Biochemist: The target is a bacterial GNAT family acetyltransferase: MDIREAIAADRESAVALWHAAGLVADHNPPGADFDRAVASPQSAVLLGEIAGALAASCMVGDDGHRGWVYYVSADPSRPREGLGRQIMDAAAKWLKDRGCRKAMLMVRPTNTKVLGFYEGIEWEAEERSIFVKWLHPKFPDSQDT

The starting design is a 63-residue minibinder: DKEEEARAVALVIYNQFLKEKAAAKSEEEKEAIKEKFRKIYEQKGEEFGEPKVFQTFIDFLDQ

Folding the sequences together gives this model.
């Protein structure tokens, strides 16, 4: 799988992949997230391609303290090809190359399949409470994933 | 599961839409391609019983 950073022209395919992976809640604007991530030197959207076709993606960002990974997706028509591991390795490399010492992501504790995936690629689980405050009104019928 | 299958199918169709849109020579051709794929997605929503998944991709045709 060939790894590269997305440019603006990749928006439609990347956002479609994020949706196809079941990672977008109704209250999140993934297109706006893509645009902001590509525009900032502190973040990127990573794309994994096989024979020129998009096969995996994630969004990475360094907030000055931690690296963060969002929208981790693999083509759902290509199960068990190691695409999730490869895109996560690319995310960790991108952050490490920029001096980040710790990369983080969030998983709902009820999502045992995804927890098993991250444990299988040697990411450590840490017990923490996540506190949130909505800084803008939530959309009606919002769902977190 | 059935929702995951629907999402995989929807992505395959969307990649074909992007390929056809990129080859389109006019805005009229792009609009015809959007209508073609809207009908495809509507049919798939009926076949799979996952209309929300395919409706999400119908909305993408206009992005």

Where do they meet?

Structural biologist: Mainly along a target helix running through E12, S13, A16, L17, H19 and A20. From binder helix 1, L11 rests on A16, L17 and A20, Y14 on A16, and L18 on E12 and S13. Binder R7 lies against A20 and the adjoining G22, while A8 meets target loop residues P76 and S77. Salt bridges join binder K21 to target E12 and binder E4 to target K113. From binder helix 3, T56 touches H19, F57 touches A20, and F60 covers A16 and H19. All the structures and outcomes here are computed predictions, untested by experiment.

Biochemist: What happens with F48->M in the binder?

Structural biologist: Predicted binding is essentially unchanged, so the starting design remains the incumbent, our best so far. Position 48 is in helix 2, and neither side chain makes lasting contact with the target.

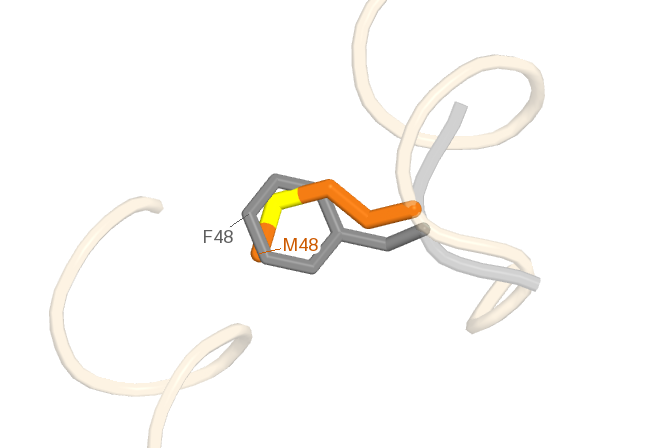
F48->M, with the old side chain gray and the new one orange; target residues, blue in close-ups, are too distant to appear here. Here and below, any dashes link polar atoms that lie close in one sampled model; the discussion ignores those that don't recur across predictions.

Biochemist: And L11->Q, in helix 1?

Structural biologist: It is predicted to weaken binding, so leucine stays. Target A16, L17 and A20 offer a nonpolar patch that suits leucine and probably leaves a polar group short of hydrogen-bond partners. That is an inference, because the glutamine candidate cannot be placed reliably.

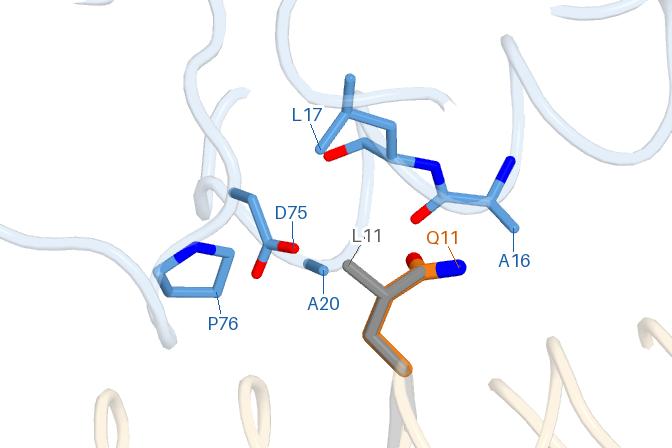
L11->Q, overlaid on the earlier design's pose, with target A16, L17, A20, D75 and P76.

Biochemist: What about K34->R?

Structural biologist: The candidate is about level by the score, and lysine is kept. This exchanges one positive side chain for another in helix 2, where neither engages the target consistently.

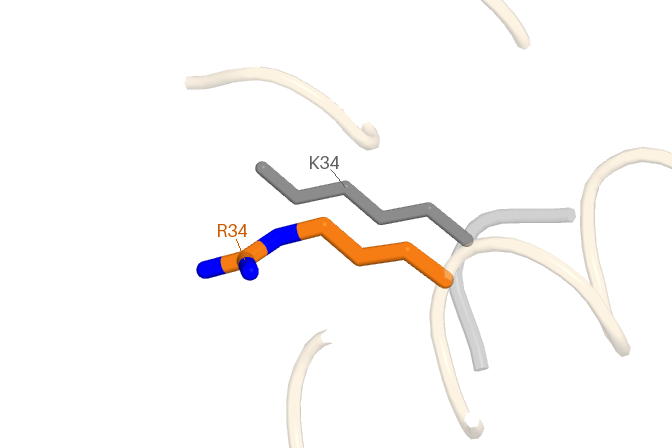
K34->R, with no target residue near enough to show.

Biochemist: How does L18->E fare?

Structural biologist: The modelled interaction gets weaker, and the incumbent stands. This helix 1 leucine lies against target E12 and S13. Glutamate's placement is uncertain, but it plausibly gives up nonpolar packing, and may also be repelled by E12.

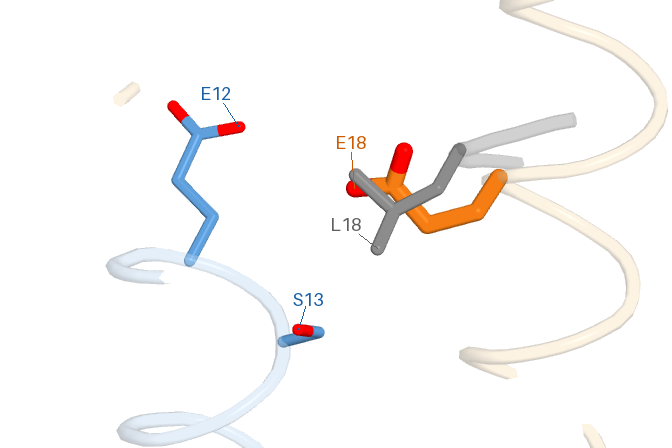
L18->E beside target E12 and S13.

Biochemist: What does R7->N do?

Structural biologist: This substitution is predicted to strengthen binding and is carried forward. Arginine leans on target A20 and G22. The shorter asparagine gives up G22 but keeps A20 and hydrogen-bonds to its backbone, which may explain the gain, since backbone groups near a helix end are often available for bonding. The binder's helix 3 contacts also shift: F57 trades A20 for H19, and F60 loses A16.

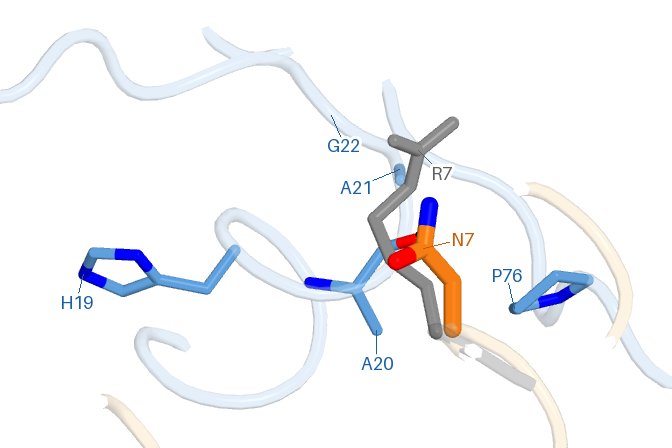
R7->N with target H19, A20, A21, G22 and P76.

Biochemist: Suppose L18->F and F57->L come together?

Structural biologist: That candidate is far inferior by the score, and neither change is kept. In the incumbent, L18 meets target E12 and S13, and F57 meets A16 and H19. The pair adds a ring at one site and removes one at the other. With two changes and no dependable bound arrangement, I cannot divide the blame.

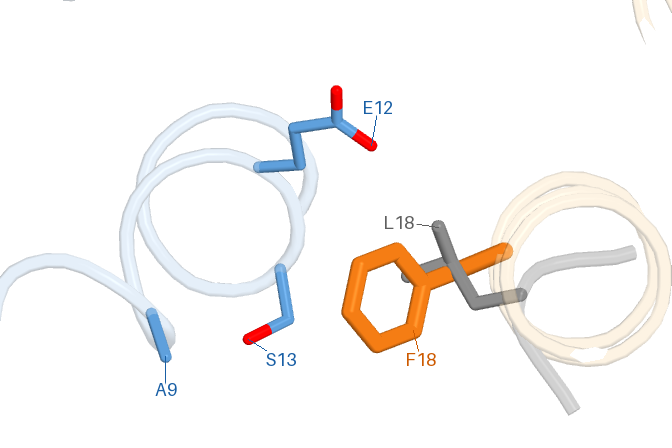
L18->F near target A9, E12 and S13.

Biochemist: And E4->Y with A8->T, early in helix 1?

Structural biologist: Together they are predicted to weaken binding, so both are dropped. Tyrosine removes the charge that pairs with target K113, while threonine adds a polar branch where alanine fits against target P76 and S77. Either could matter, and the new contacts are too uncertain to say which.

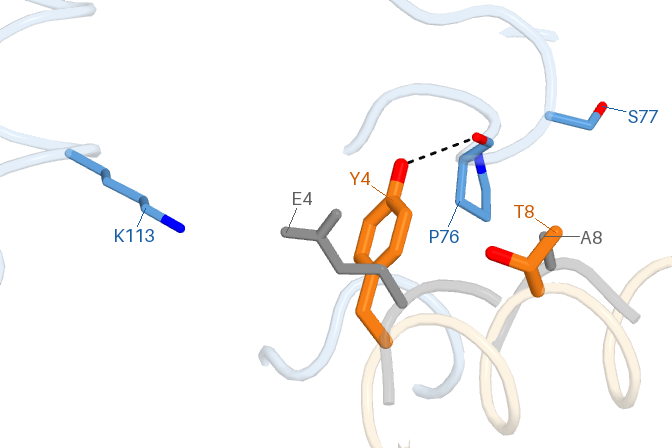
E4->Y and A8->T with target P76, S77 and K113.

Biochemist: What comes of F60->L, in helix 3?

Structural biologist: The modelled interaction gets much stronger, making this the new incumbent. Phenylalanine at this stage touches only target H19, whereas leucine reaches both A16 and H19. Binder F57 also recovers its contact with A20. I infer that the smaller, still nonpolar side chain lets helix 3 settle better against the target helix.

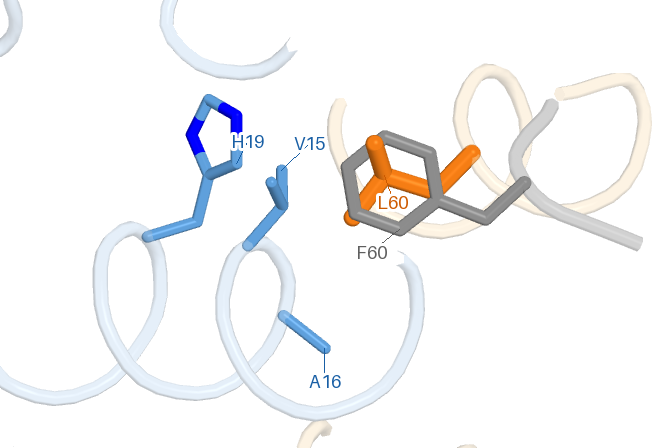
F60->L beside target V15, A16 and H19.

Biochemist: How about L18->K?

Structural biologist: It is inferior by the score, so L18 remains. Lysine makes a hydrogen bond to target S13 but loses leucine's packing against E12 and S13. Since both charges fare worse here, even with acidic E12 nearby, nonpolar fit seems more important than charge.

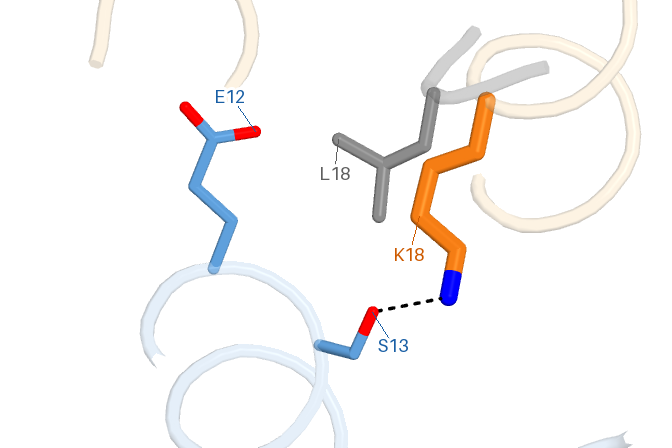
L18->K alongside target E12 and S13.

Biochemist: And the charge reversal K25->E?

Structural biologist: The modelled interaction holds about steady, and the substitution is not adopted. This binder loop position has no persistent target partner with either charge.

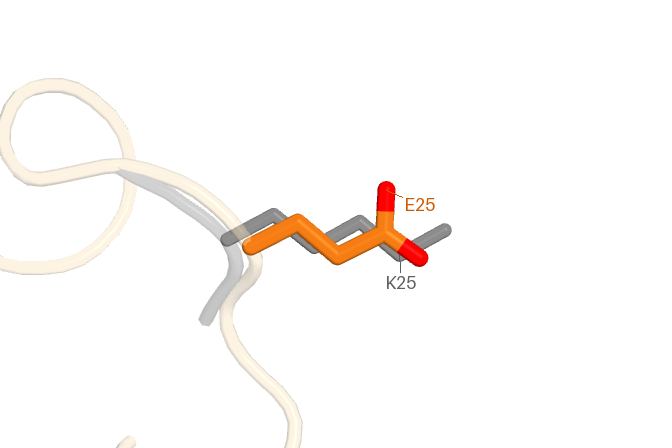
K25->E, with no target residue within drawing distance.

Biochemist: What happens with N7->R plus Q43->K?

Structural biologist: The candidate is superior by the score, and both substitutions enter the incumbent. Arginine now keeps asparagine's contact and backbone hydrogen bond with target A20 while also reaching G22. Position 43, in helix 2, has no stable target contact before or after. Elsewhere, binder Y14 gains E12, binder Q63 touches V15 and hydrogen-bonds to the E12 backbone, and binder A8 loses S77.

The starting arginine lacks that bond to A20, which may be why its return, now alongside L60, need not undo the earlier gain. Still, neither substitution can be credited alone.

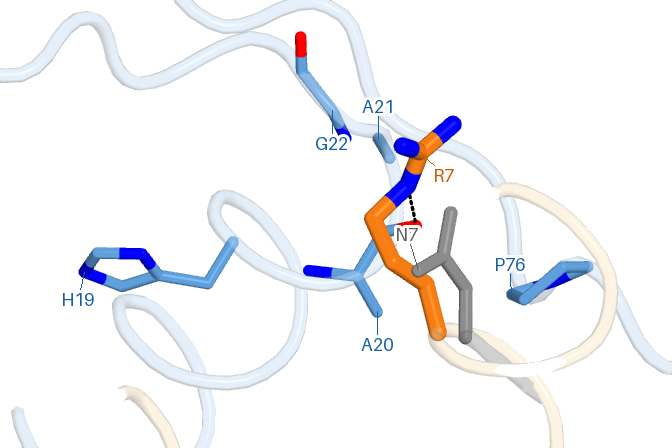
N7->R among target H19, A20, A21, G22 and P76.

Biochemist: What about L11->T together with K21->G?

Structural biologist: They are predicted to weaken binding greatly and are discarded. Leucine covers target A16, L17, A20 and P76, but threonine retains only P76. Glycine removes the salt bridge to target E12 and could loosen helix 1. Binder Y14 also loses E12, and L18 loses E12 and S13. This candidate cannot separate the two substitutions' effects.

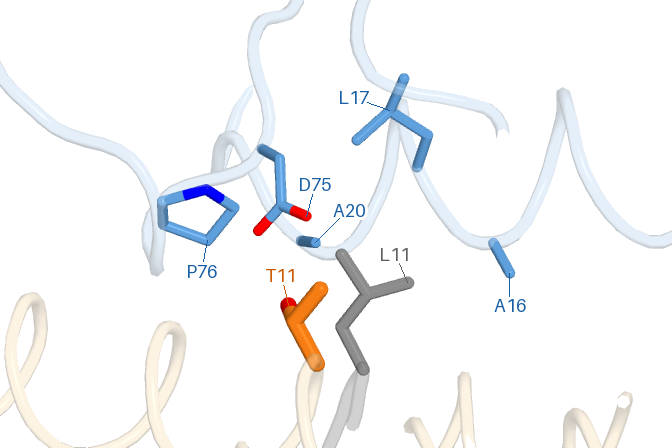
L11->T with target A16, L17, A20, D75 and P76.

Biochemist: And F57->L alone?

Structural biologist: The modelled interaction gets much weaker, so phenylalanine stays. Its ring spans target A16, H19 and A20, while leucine only grazes H19. Binder R7 and A8 pick up contacts at target P76 and S77, but R7 loses G22, Y14 loses E12, and Q63 loses its hydrogen bond. Position 57 apparently needs the ring's reach, although the same substitution is favored at position 60, just one turn away.

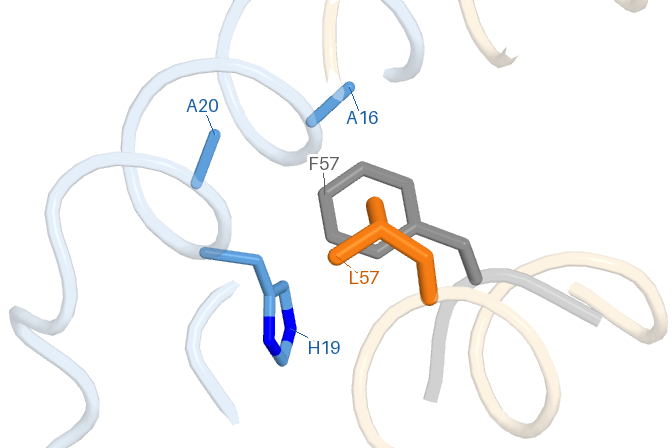
F57->L facing target A16, H19 and A20.

Biochemist: How do F57->W and D59->E fare together?

Structural biologist: By the score the pair is inferior, leaving the incumbent in place. Tryptophan touches the same three target residues as phenylalanine, but binder L60 loses A16. Neither acid at position 59 contacts the target steadily. The larger ring may crowd its helix 3 neighbor, though its effect is not isolated.

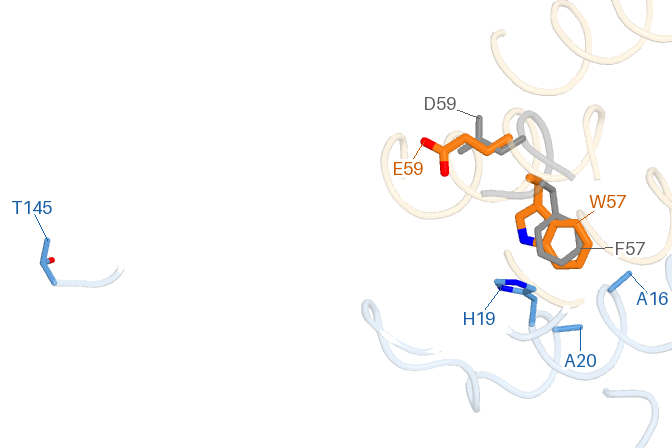
F57->W and D59->E with target A16, H19, A20 and T145.

Biochemist: What does R7->Y do?

Structural biologist: It is predicted to weaken binding, and arginine is retained. Tyrosine lies against target H19 and A20, giving up G22 and the hydrogen bond to the A20 backbone. Together with the asparagine result, this suggests that the bond is worth more here than aromatic packing.

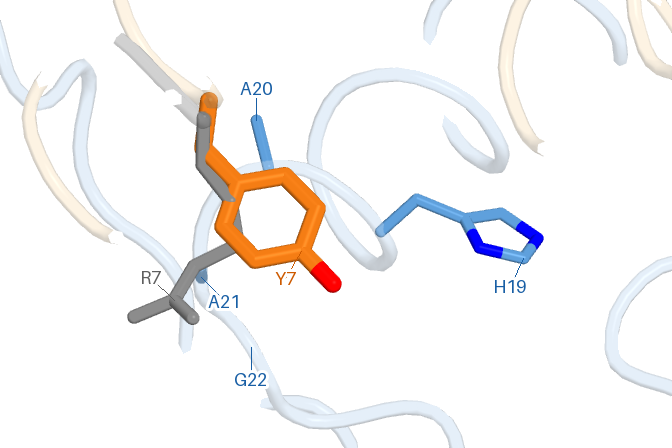
R7->Y beside target H19, A20, A21 and G22.

Biochemist: And E4->I?

Structural biologist: Predicted binding hardly moves, so E4 stays. In this incumbent, glutamate no longer holds its salt bridge to target K113. Isoleucine merely brushes P76 and K113, and binder L11 loses P76. Position 4 looks peripheral.

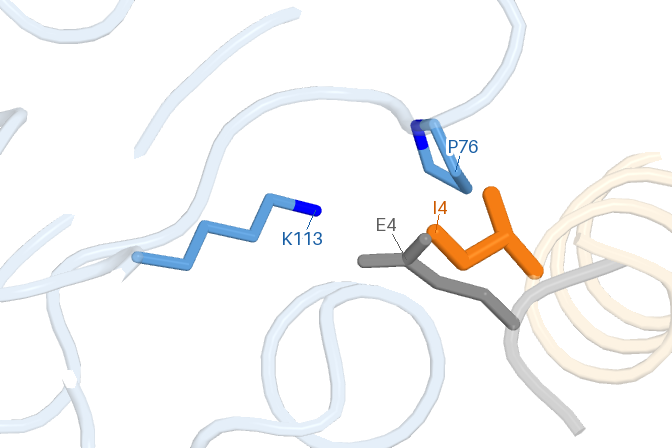
E4->I near target P76 and K113.

Biochemist: What about L11->T by itself?

Structural biologist: The modelled interaction gets far weaker, and leucine is kept. Threonine again holds only target P76, abandoning A16, L17 and A20. Binder R7 loses its backbone hydrogen bond, and F57 loses A16 and H19. New contacts from binder R7 to P76 and A8 to S77, plus a hydrogen bond from Y14 to E12, do not compensate. So L11->T can cause a large drop without K21->G. With glutamine also disfavored, this patch seems to need a substantial nonpolar side chain.

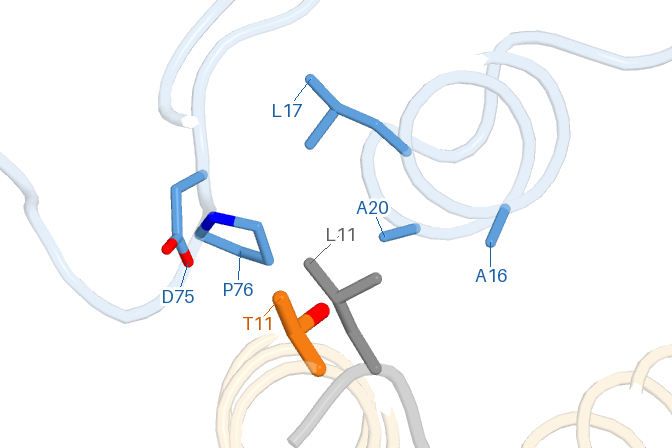
L11->T among target A16, L17, A20, D75 and P76.

Biochemist: Which design comes out best overall?

Structural biologist: The one differing from the start by Q43->K and F60->L: DKEEEARAVALVIYNQFLKEKAAAKSEEEKEAIKEKFRKIYEKKGEEFGEPKVFQTFIDLLDQ

It is predicted to bind much more strongly than the starting design, and its interface is modelled with confidence.

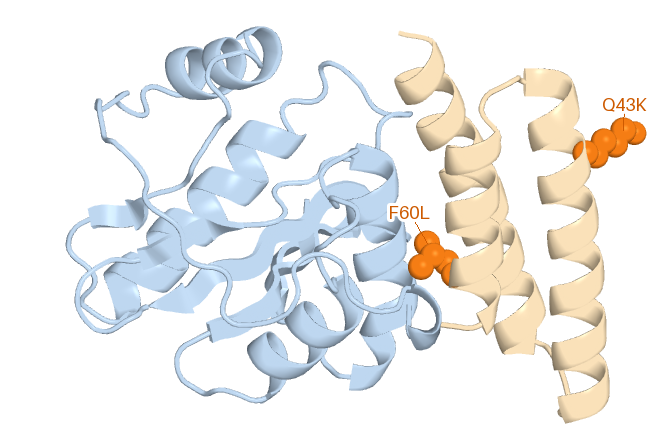
The final complex, with the target pale blue, the binder pale orange, and the side chains from Q43->K and F60->L as orange spheres.

Biochemist: So what does this target want from a binder?

Structural biologist: The predictions favor closely fitted nonpolar side chains around target A16, L17, H19 and A20: leucine at binder position 11, phenylalanine at 57, and leucine in preference to phenylalanine at 60. They also favor leucine at 18, against target E12 and S13, and a side chain at 7 that hydrogen-bonds to the A20 backbone, as asparagine or arginine can.

Binder A8, Y14, T56, Q63 and the K21 salt bridge to target E12 complete the interface, though their individual worth is not isolated. Single substitutions at 4, 25, 34 and 48 make little difference. The predictions argue against polar residues at 11, either charge at 18, tyrosine at 7, and leucine or possibly tryptophan at 57.